User: An arginine on a helix stands out among the largely nonpolar residues of this site on a DJ-1/PfpI family protein from Pseudomonadota. How does the starting nanobody meet it?

Target sequence: MSPPRPHQVVAIAYDRLCTFEFGCVTELFALERPELGVDWYRFAVCAIEPGPLRAAGGITVSAPHKLAMLDRADTIIIPGWRDPDELPPAALLKKLRAAYARGARLCSIC

Starting nanobody: QVQLQESGGGLVQAGGSLRLSCAASGRTSRIRSMGWFRKAPGKEREFVAAIIPAIDFLYYADSVKGRFAFSRDNAKNTVYLQMNSLKPEDTAVYYCVALKKFSLFIVSAKLYDYWGQGTQVTVSS

Co-folded model of the target and the binder:
Amino acid sequence: MSPPRPHQVVAIAYDRLCTFEFGCVTELFALERPELGVDWYRFAVCAIEPGPLRAAGGITVSAPHKLAMLDRADTIIIPGWRDPDELPPAALLKKLRAAYARGARLCSIC
Amino acid sequence: QVQLQESGGGLVQAGGSLRLSCAASGRTSRIRSMGWFRKAPGKEREFVAAIIPAIDFLYYADSVKGRFAFSRDNAKNTVYLQMNSLKPEDTAVYYCVALKKFSLFIVSAKLYDYWGQGTQVTVSS
Repeated sequence: MSPPRPHQVVAIAYDRLCTFEFGCVTELFALERPELGVDWYRFAVCAIEPGPLRAAGGITVSAPHKLAMLDRADTIIIPGWRDPDELPPAALLKKLRAAYARGARLCSIC
Repeated sequence: QVQLQESGGGLVQAGGSLRLSCAASGRTSRIRSMGWFRKAPGKEREFVAAIIPAIDFLYYADSVKGRFAFSRDNAKNTVYLQMNSLKPEDTAVYYCVALKKFSLFIVSAKLYDYWGQGTQVTVSS
């Protein structure tokens, strides 16, 4: 029997990134935990739109994965949102709906 | 400007059922979430249930899961809370709430922009 795959955590990145909230997610999930001696989860970042993503201080970021990575997620983290009065893009909403339907955990940081 | 009107509260024996309704009126097109909170005397406001329609996300407090069912009727801008197997500890004023922001922090009372006047639910032993 094969061992179960590690829990997949995916954070989204977007243009006009809430840089503080995103940084909190990476500090919590992207740091290695060698003292635990086990690898019980994996962490990835996906971009919800193409190109370099603007963030605070005039910096730009890019993510190694695209929106389709959400299909593999067991936990999806939405680190803030650039305009709380605006719905996320329809493509993202579709992925979130599908993830919730399959039992993925949806989380946000404000 | 959103107005929320609750109805359906009342007195019921333990083990009984009630159905709460909340009709939303006014500028409802940007409502992103609706839900229910309750306040019992001497207690803080408690999250009961909420929905984010854009992703079909529906969440219940553990204390009501399996007993309460949340539903909505888009044609009437109305949400419902079917409360079954009621217990004396469910006695509270039940408030309908609405939020015009997309957020997964739906359990936090401080996020909700609009609150109804409340409807009393009393469950006798």

Reply: Every structure and change in binding discussed here is computed, and none is measured. Numbering runs sequentially along each chain, without an antibody scheme.

That arginine is target R97. In the binder's CDR2 loop, D56 forms a salt bridge with it, the A54 backbone accepts a hydrogen bond from it, and I55 lies against it. CDR1 touches the target loop at D85 and L87, while CDR3 reaches from that loop to the target strand running from L106 to S108. Each mutant is made from the best design so far, the parent, and compared with it.

User: Binder F57 in CDR2 rests against Y100 on the target helix. What does F57I do?

Reply: It is predicted to weaken binding greatly, and the mutant cannot be placed reliably on the target. Isoleucine branches close to the backbone, so it may lack the shape or reach to meet the tyrosine ring.

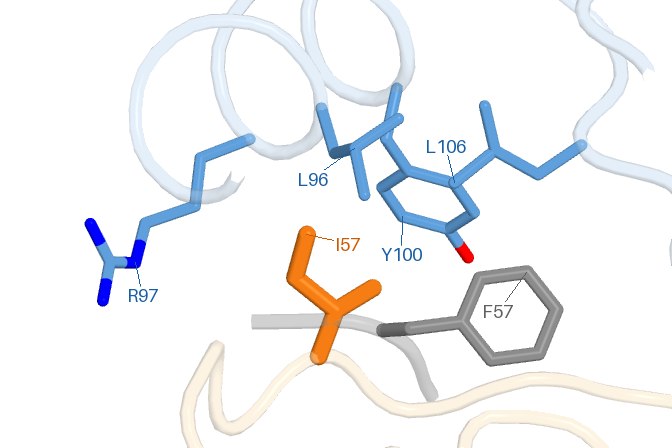
F57I with target L96, R97, Y100 and L106, showing the old side chain in gray, the new one in orange and target residues in blue. Here and below, any dashes link polar atoms that lie close in one sampled model; some don't hold up in repeat predictions, and the text doesn't count them.

User: What about I55F/F105L? Binder I55 contacts target L93, L96 and R97, and F105 in CDR3 lies along target S108, I109 and C110.

Reply: The pair brings a large predicted loss, with no dependable model of the complex. A ring at 55 might crowd the helix, but the two substitutions cannot be judged separately.

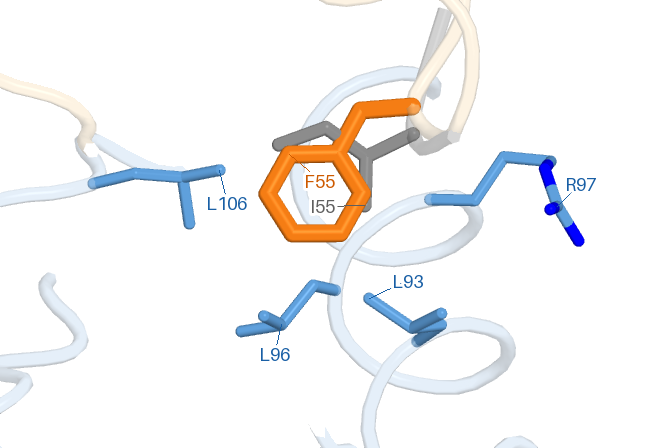
I55F overlaid on the parent's pose, with target L93, L96, R97 and L106.

User: And F57M, replacing the ring that touches target Y100?

Reply: This is predicted to strengthen binding, and the mutant becomes the parent. M57 still touches target Y100. Its flexible, unbranched side chain may settle against the ring more easily than phenylalanine or isoleucine, and sulfur often interacts favorably with aromatic rings.

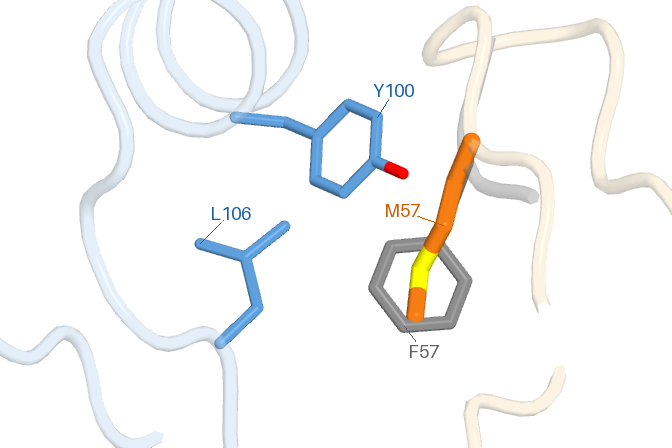
F57M beside target Y100 and L106.

User: Binder L111 in CDR3 has no consistent contact with the target. How does L111I fare?

Reply: Predicted binding is essentially unchanged, so the parent stays. Isoleucine finds no lasting contact either, which probably explains why the swap matters so little.

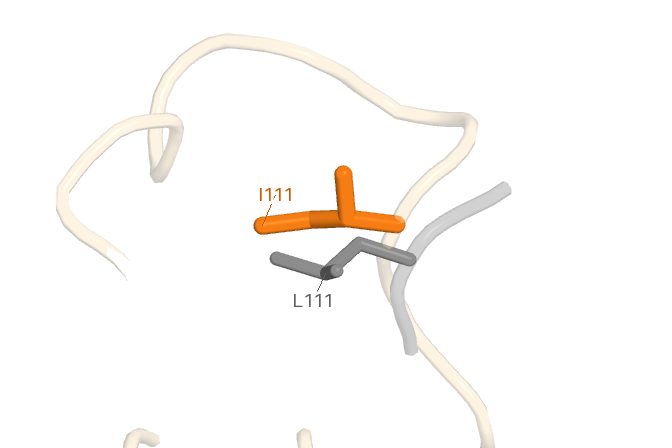
L111I, with no target residue near enough to draw.

User: Binder D56 pairs with target R97, and L104 in CDR3 sits against target L106, C107 and S108. What happens with D56Y/L104Y?

Reply: Binding is predicted to weaken sharply, and no trustworthy bound arrangement emerges. Tyrosine at 56 gives up the charge needed for a salt bridge, while at 104 it brings bulk and a hydroxyl to the strand. Either could be responsible.

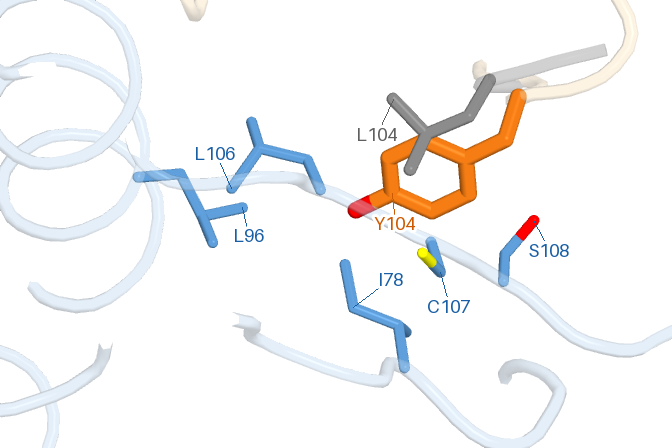
L104Y superimposed on the parent's pose, with target I78, L96, L106, C107 and S108.

User: How about I55F/F102V? Binder I55 meets target L93, L96 and R97, while F102 in CDR3 touches target L87, P88 and L93.

Reply: The predicted loss is large, and the binder's placement is uncertain. Valine may be too short to span the target's loop and helix, and phenylalanine may crowd position 55, though neither effect is isolated.

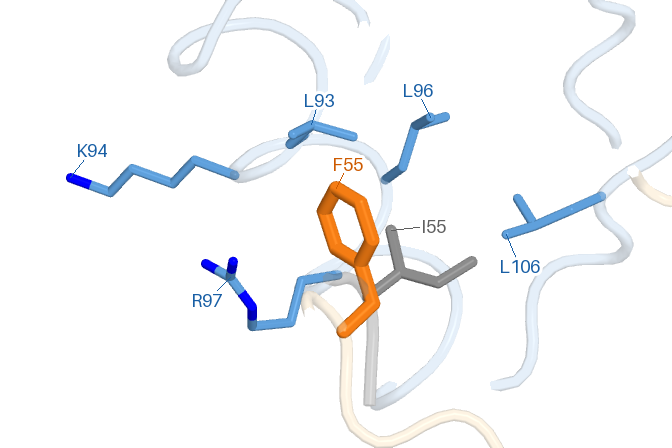
I55F laid onto the parent's pose, with target L93, K94, L96, R97 and L106.

User: Binder R32 in CDR1 leans on target L87, which F102 also touches along with P88 and L93. What comes of R32V/F102Y?

Reply: Together they are predicted to weaken binding severely, leaving no reliable contacts to read. The shorter side chain at 32 could lose its hold on the loop, or the hydroxyl at 102 could be costly among nonpolar neighbors.

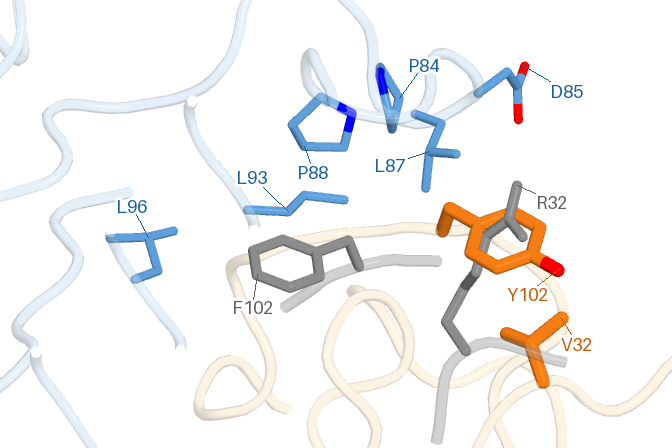
R32V/F102Y with target P84, D85, L87, P88, L93 and L96.

User: What does I55A do where the isoleucine meets target L93, L96 and R97?

Reply: It produces a large predicted loss. Alanine only grazes target L93 and R97. Binder A54 also loses target L93, and F105 loses target S108, although M57 picks up target L106. Isoleucine seems to fill a space against the helix and help seat the surrounding loops.

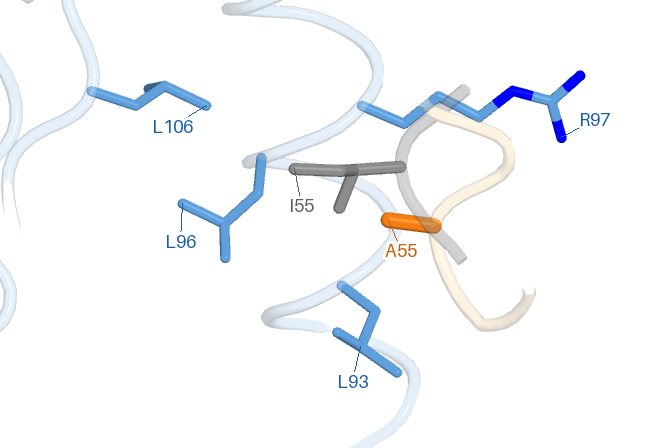
I55A with target L93, L96, R97 and L106.

User: Binder L104 lies on target L106, C107 and S108. What is the effect of L104F?

Reply: Predicted binding holds about level, and the parent keeps leucine. The ring touches target I78, P88, L96 and S108, while binder F102 loses target L93. There appears to be room for a ring, with the new contacts perhaps only offsetting those given up.

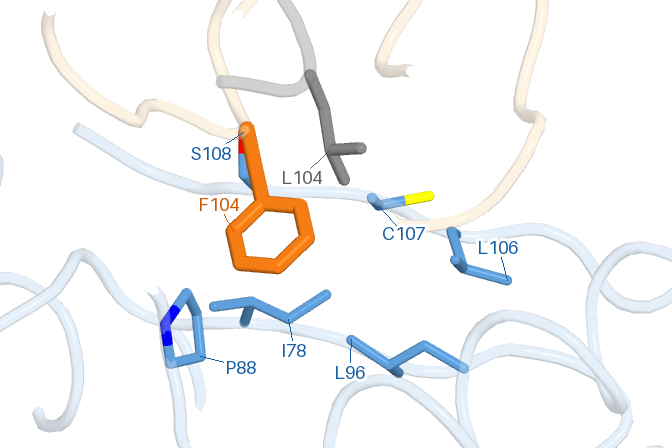
L104F among target I78, P88, L96, L106, C107 and S108.

User: And L104Y alone, starting from those same leucine contacts on the strand?

Reply: That substitution is predicted to weaken binding greatly. Tyrosine meets target I78, L96 and S108, binder M57 gains target L106, and F102 again loses target L93. Since phenylalanine is tolerated, the likely problem is the hydroxyl, which is costly to bury without a hydrogen-bond partner.

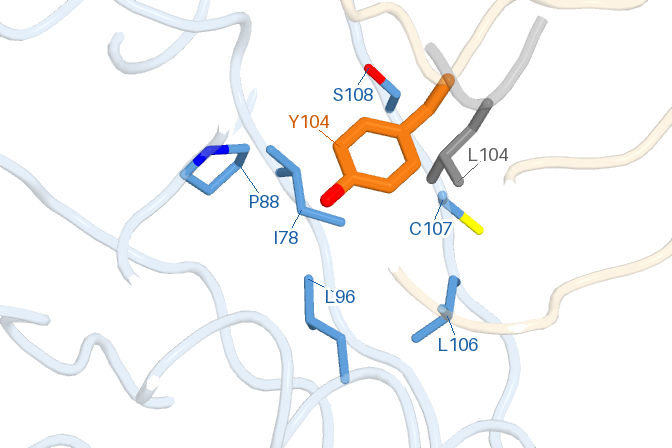
L104Y among target I78, P88, L96, L106, C107 and S108.

User: Binder D56 has its salt bridge to target R97, and F105 touches target S108 and C110. How does D56E/F105N compare?

Reply: It gives a predicted gain, so both substitutions join M57 in the parent. E56 keeps the salt bridge and the packing against target R97, N105 hydrogen-bonds to target S108, and binder L104 gains target I78. Glutamate's extra reach may suit the arginine, or an amide may suit the serine, but the credit cannot be divided.

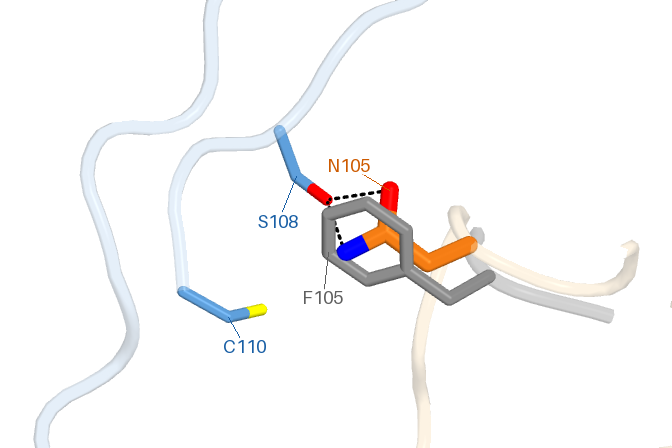
F105N beside target S108 and C110.

User: What happens with F102S, at the ring touching target L87, P88 and L93?

Reply: A large predicted loss follows, with no convincing bound structure. Small, polar serine probably cannot replace the broad nonpolar surface that phenylalanine offers between loop and helix.

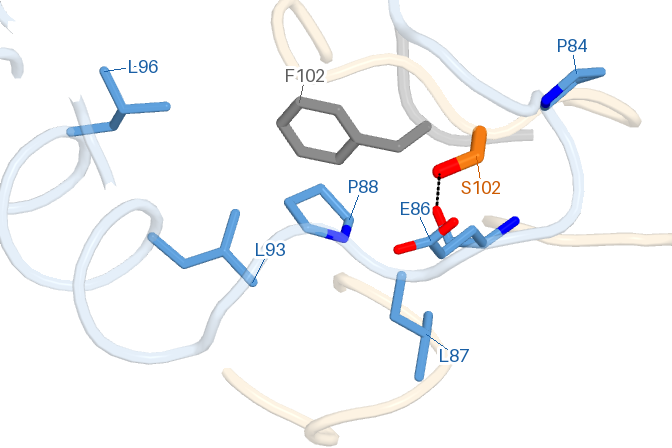
F102S with target P84, E86, L87, P88, L93 and L96.

User: And I55L/F102N? Binder I55 sits on target L93, L96 and R97, and F102 on target L87, P88 and L93.

Reply: This mutant is predicted to weaken binding drastically, and its position on the target is unresolved. Given the serine result, asparagine at 102 could be enough to explain that, so leucine at 55 remains an open question.

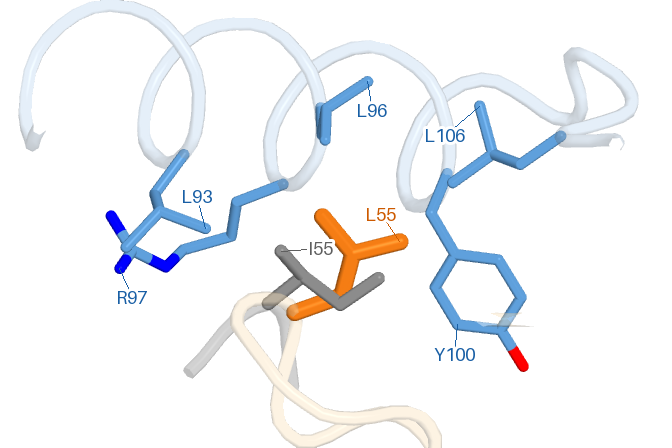
I55L overlaid on the parent's pose, with target L93, L96, R97, Y100 and L106.

User: Binder R32 touches target L87, and L104 now contacts target I78, L106, C107 and S108. What about R32W/L104Y?

Reply: The result is a predicted loss. W32 covers target L87 and L93, and Y104 meets target I78, L96 and L106. Binder F102 shifts from target L87 and L93 toward I78 and W81, and I55 loses target L93. The tyrosine hydroxyl may again be at fault, while tryptophan's own effect is unknown.

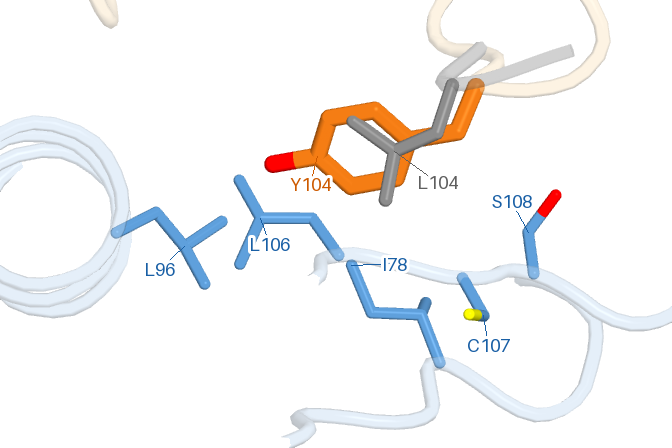
L104Y with target I78, L96, L106, C107 and S108.

User: Binder N105 hydrogen-bonds to target S108. What does N105H do?

Reply: It makes little difference to predicted binding, so asparagine stays. Histidine keeps the hydrogen bond and rests against target S108 and C110, but binder L104 loses target I78. The changes may roughly cancel.

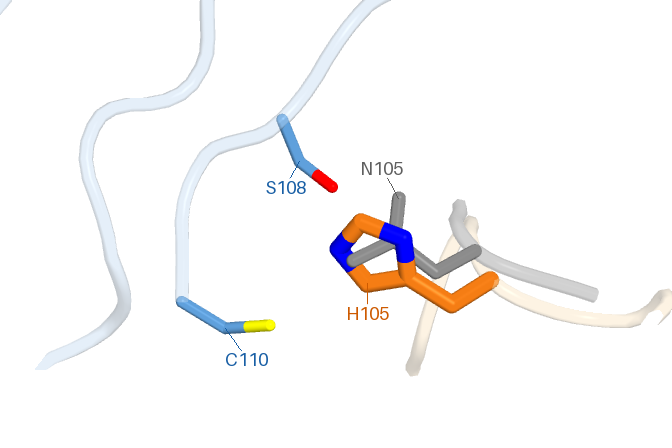
N105H beside target S108 and C110.

User: Binder A54 touches target L93, and its backbone hydrogen-bonds to target R97. How does A54R fare?

Reply: Binding is predicted to weaken. Arginine keeps both interactions and adds target L87, so the contacts alone don't explain the result. One possibility is the cost of holding a charge beside leucines.

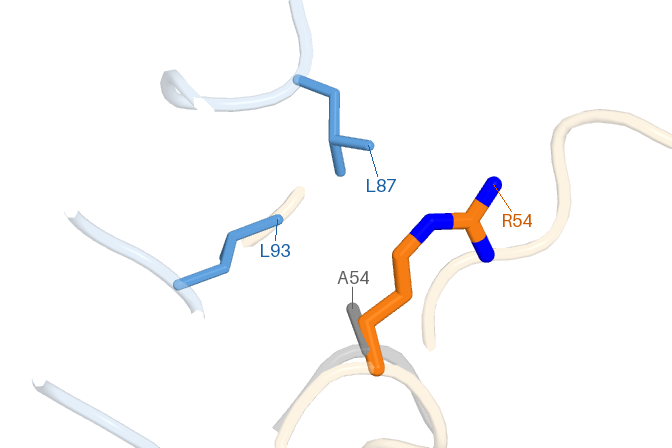
A54R next to target L87 and L93.

User: What about I55G, at the side chain lying against target L93, L96 and R97?

Reply: It registers a predicted loss. Glycine offers only a backbone hydrogen bond to target R97. Binder E56 loses its packing on that arginine, and F102 loses target L87. Elsewhere, binder R32 hydrogen-bonds to the target's D85 backbone, binder Y59 meets target Y100, and the L104 backbone hydrogen-bonds to target S108. These may partly offset the missing side chain, making the loss milder than with alanine, though the parents differ.

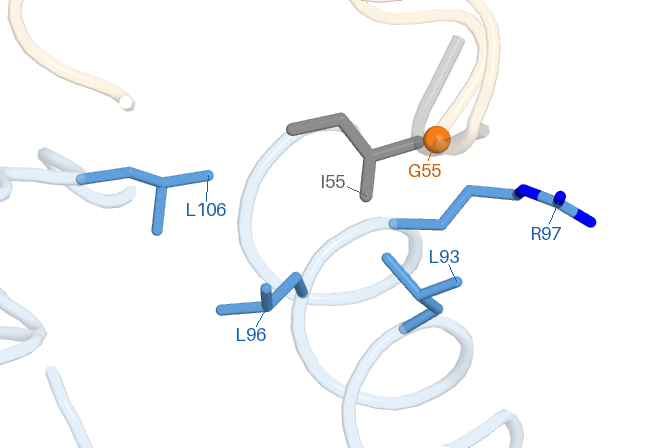
I55G with target L93, L96, R97 and L106.

User: Binder F102 contacts target L87, P88 and L93. What is the effect of F102W?

Reply: Tryptophan is predicted to strengthen binding, and this mutant becomes the parent. W102 keeps target P88 and L93, gives up L87, and reaches W81 and L96. Its backbone also hydrogen-bonds to that of target P84. The larger ring system probably fills the nonpolar space between loop and helix more completely.

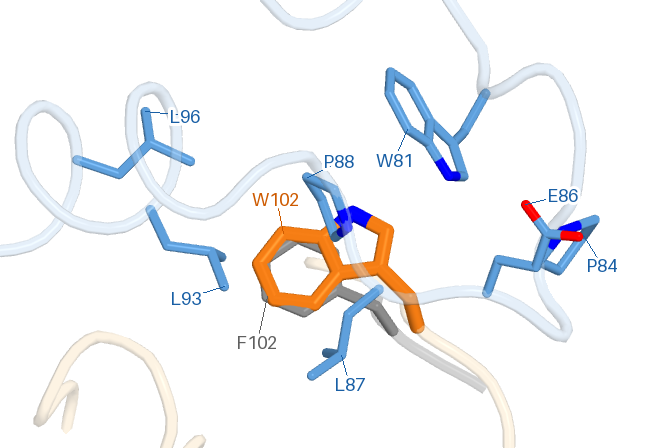
F102W among target W81, P84, E86, L87, P88, L93 and L96.

User: Binder I55 still rests on target L93, L96 and R97. What is the effect of I55W?

Reply: The predicted loss is large, and no reliable complex emerges, so isoleucine stays. Tryptophan is probably too bulky for this spot against the helix.

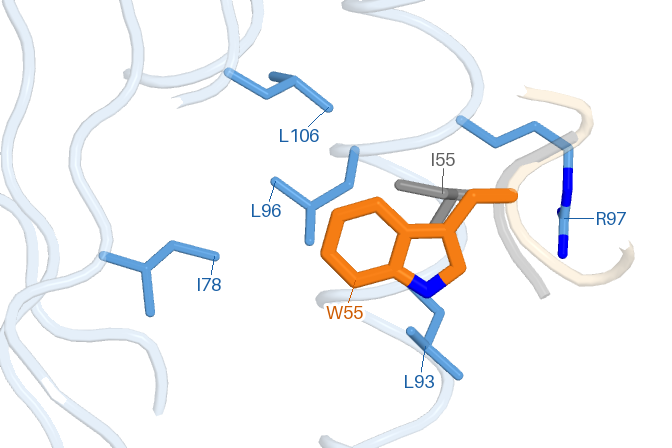
I55W superimposed on the parent's pose, with target I78, L93, L96, R97 and L106.

User: Which design comes out best overall?

Reply: The one carrying D56E/F57M/F102W/F105N. It shows a large predicted gain over the start, and its interface is modelled with confidence.

Final sequence: QVQLQESGGGLVQAGGSLRLSCAASGRTSRIRSMGWFRKAPGKEREFVAAIIPAIEMLYYADSVKGRFAFSRDNAKNTVYLQMNSLKPEDTAVYYCVALKKWSLNIVSAKLYDYWGQGTQVTVSS

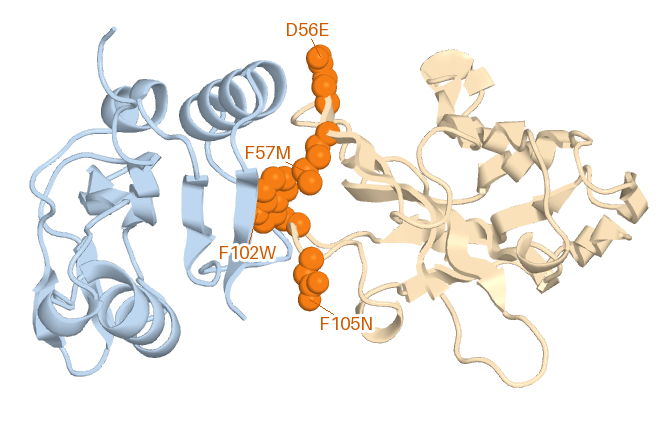
The whole final complex, with the target in pale blue, the binder in pale orange and side chains that differ from the start as orange spheres.

User: So what does this target want from a binder?

Reply: The predictions favor closely fitted nonpolar side chains with polar interactions around them. Along the target helix, that means isoleucine at binder 55 against L93, L96 and R97, an acidic residue at 56 paired with R97, and methionine at 57 against Y100. Alanine is preferred to arginine at 54, and the backbones of binder A54 and L58 hydrogen-bond to target R97 and Y100, respectively.

In CDR3, they favor tryptophan at 102 among target W81, P88, L93 and L96, and leucine or phenylalanine at 104 near target I78. Position 105 seems more permissive: asparagine and histidine fare alike, and N105 has no steady contact in the final model. Binder R32 on target L87 and binder K101 on target P84 and D85 complete the interface, though neither is changed on its own.

The predictions argue against isoleucine at 57, tyrosine at 104, a small polar residue at 102, and either shrinking or greatly enlarging the side chain at 55. Added contacts alone are a poor guide here, and extra bulk is favored only where the target appears to have a matching nonpolar space to fill.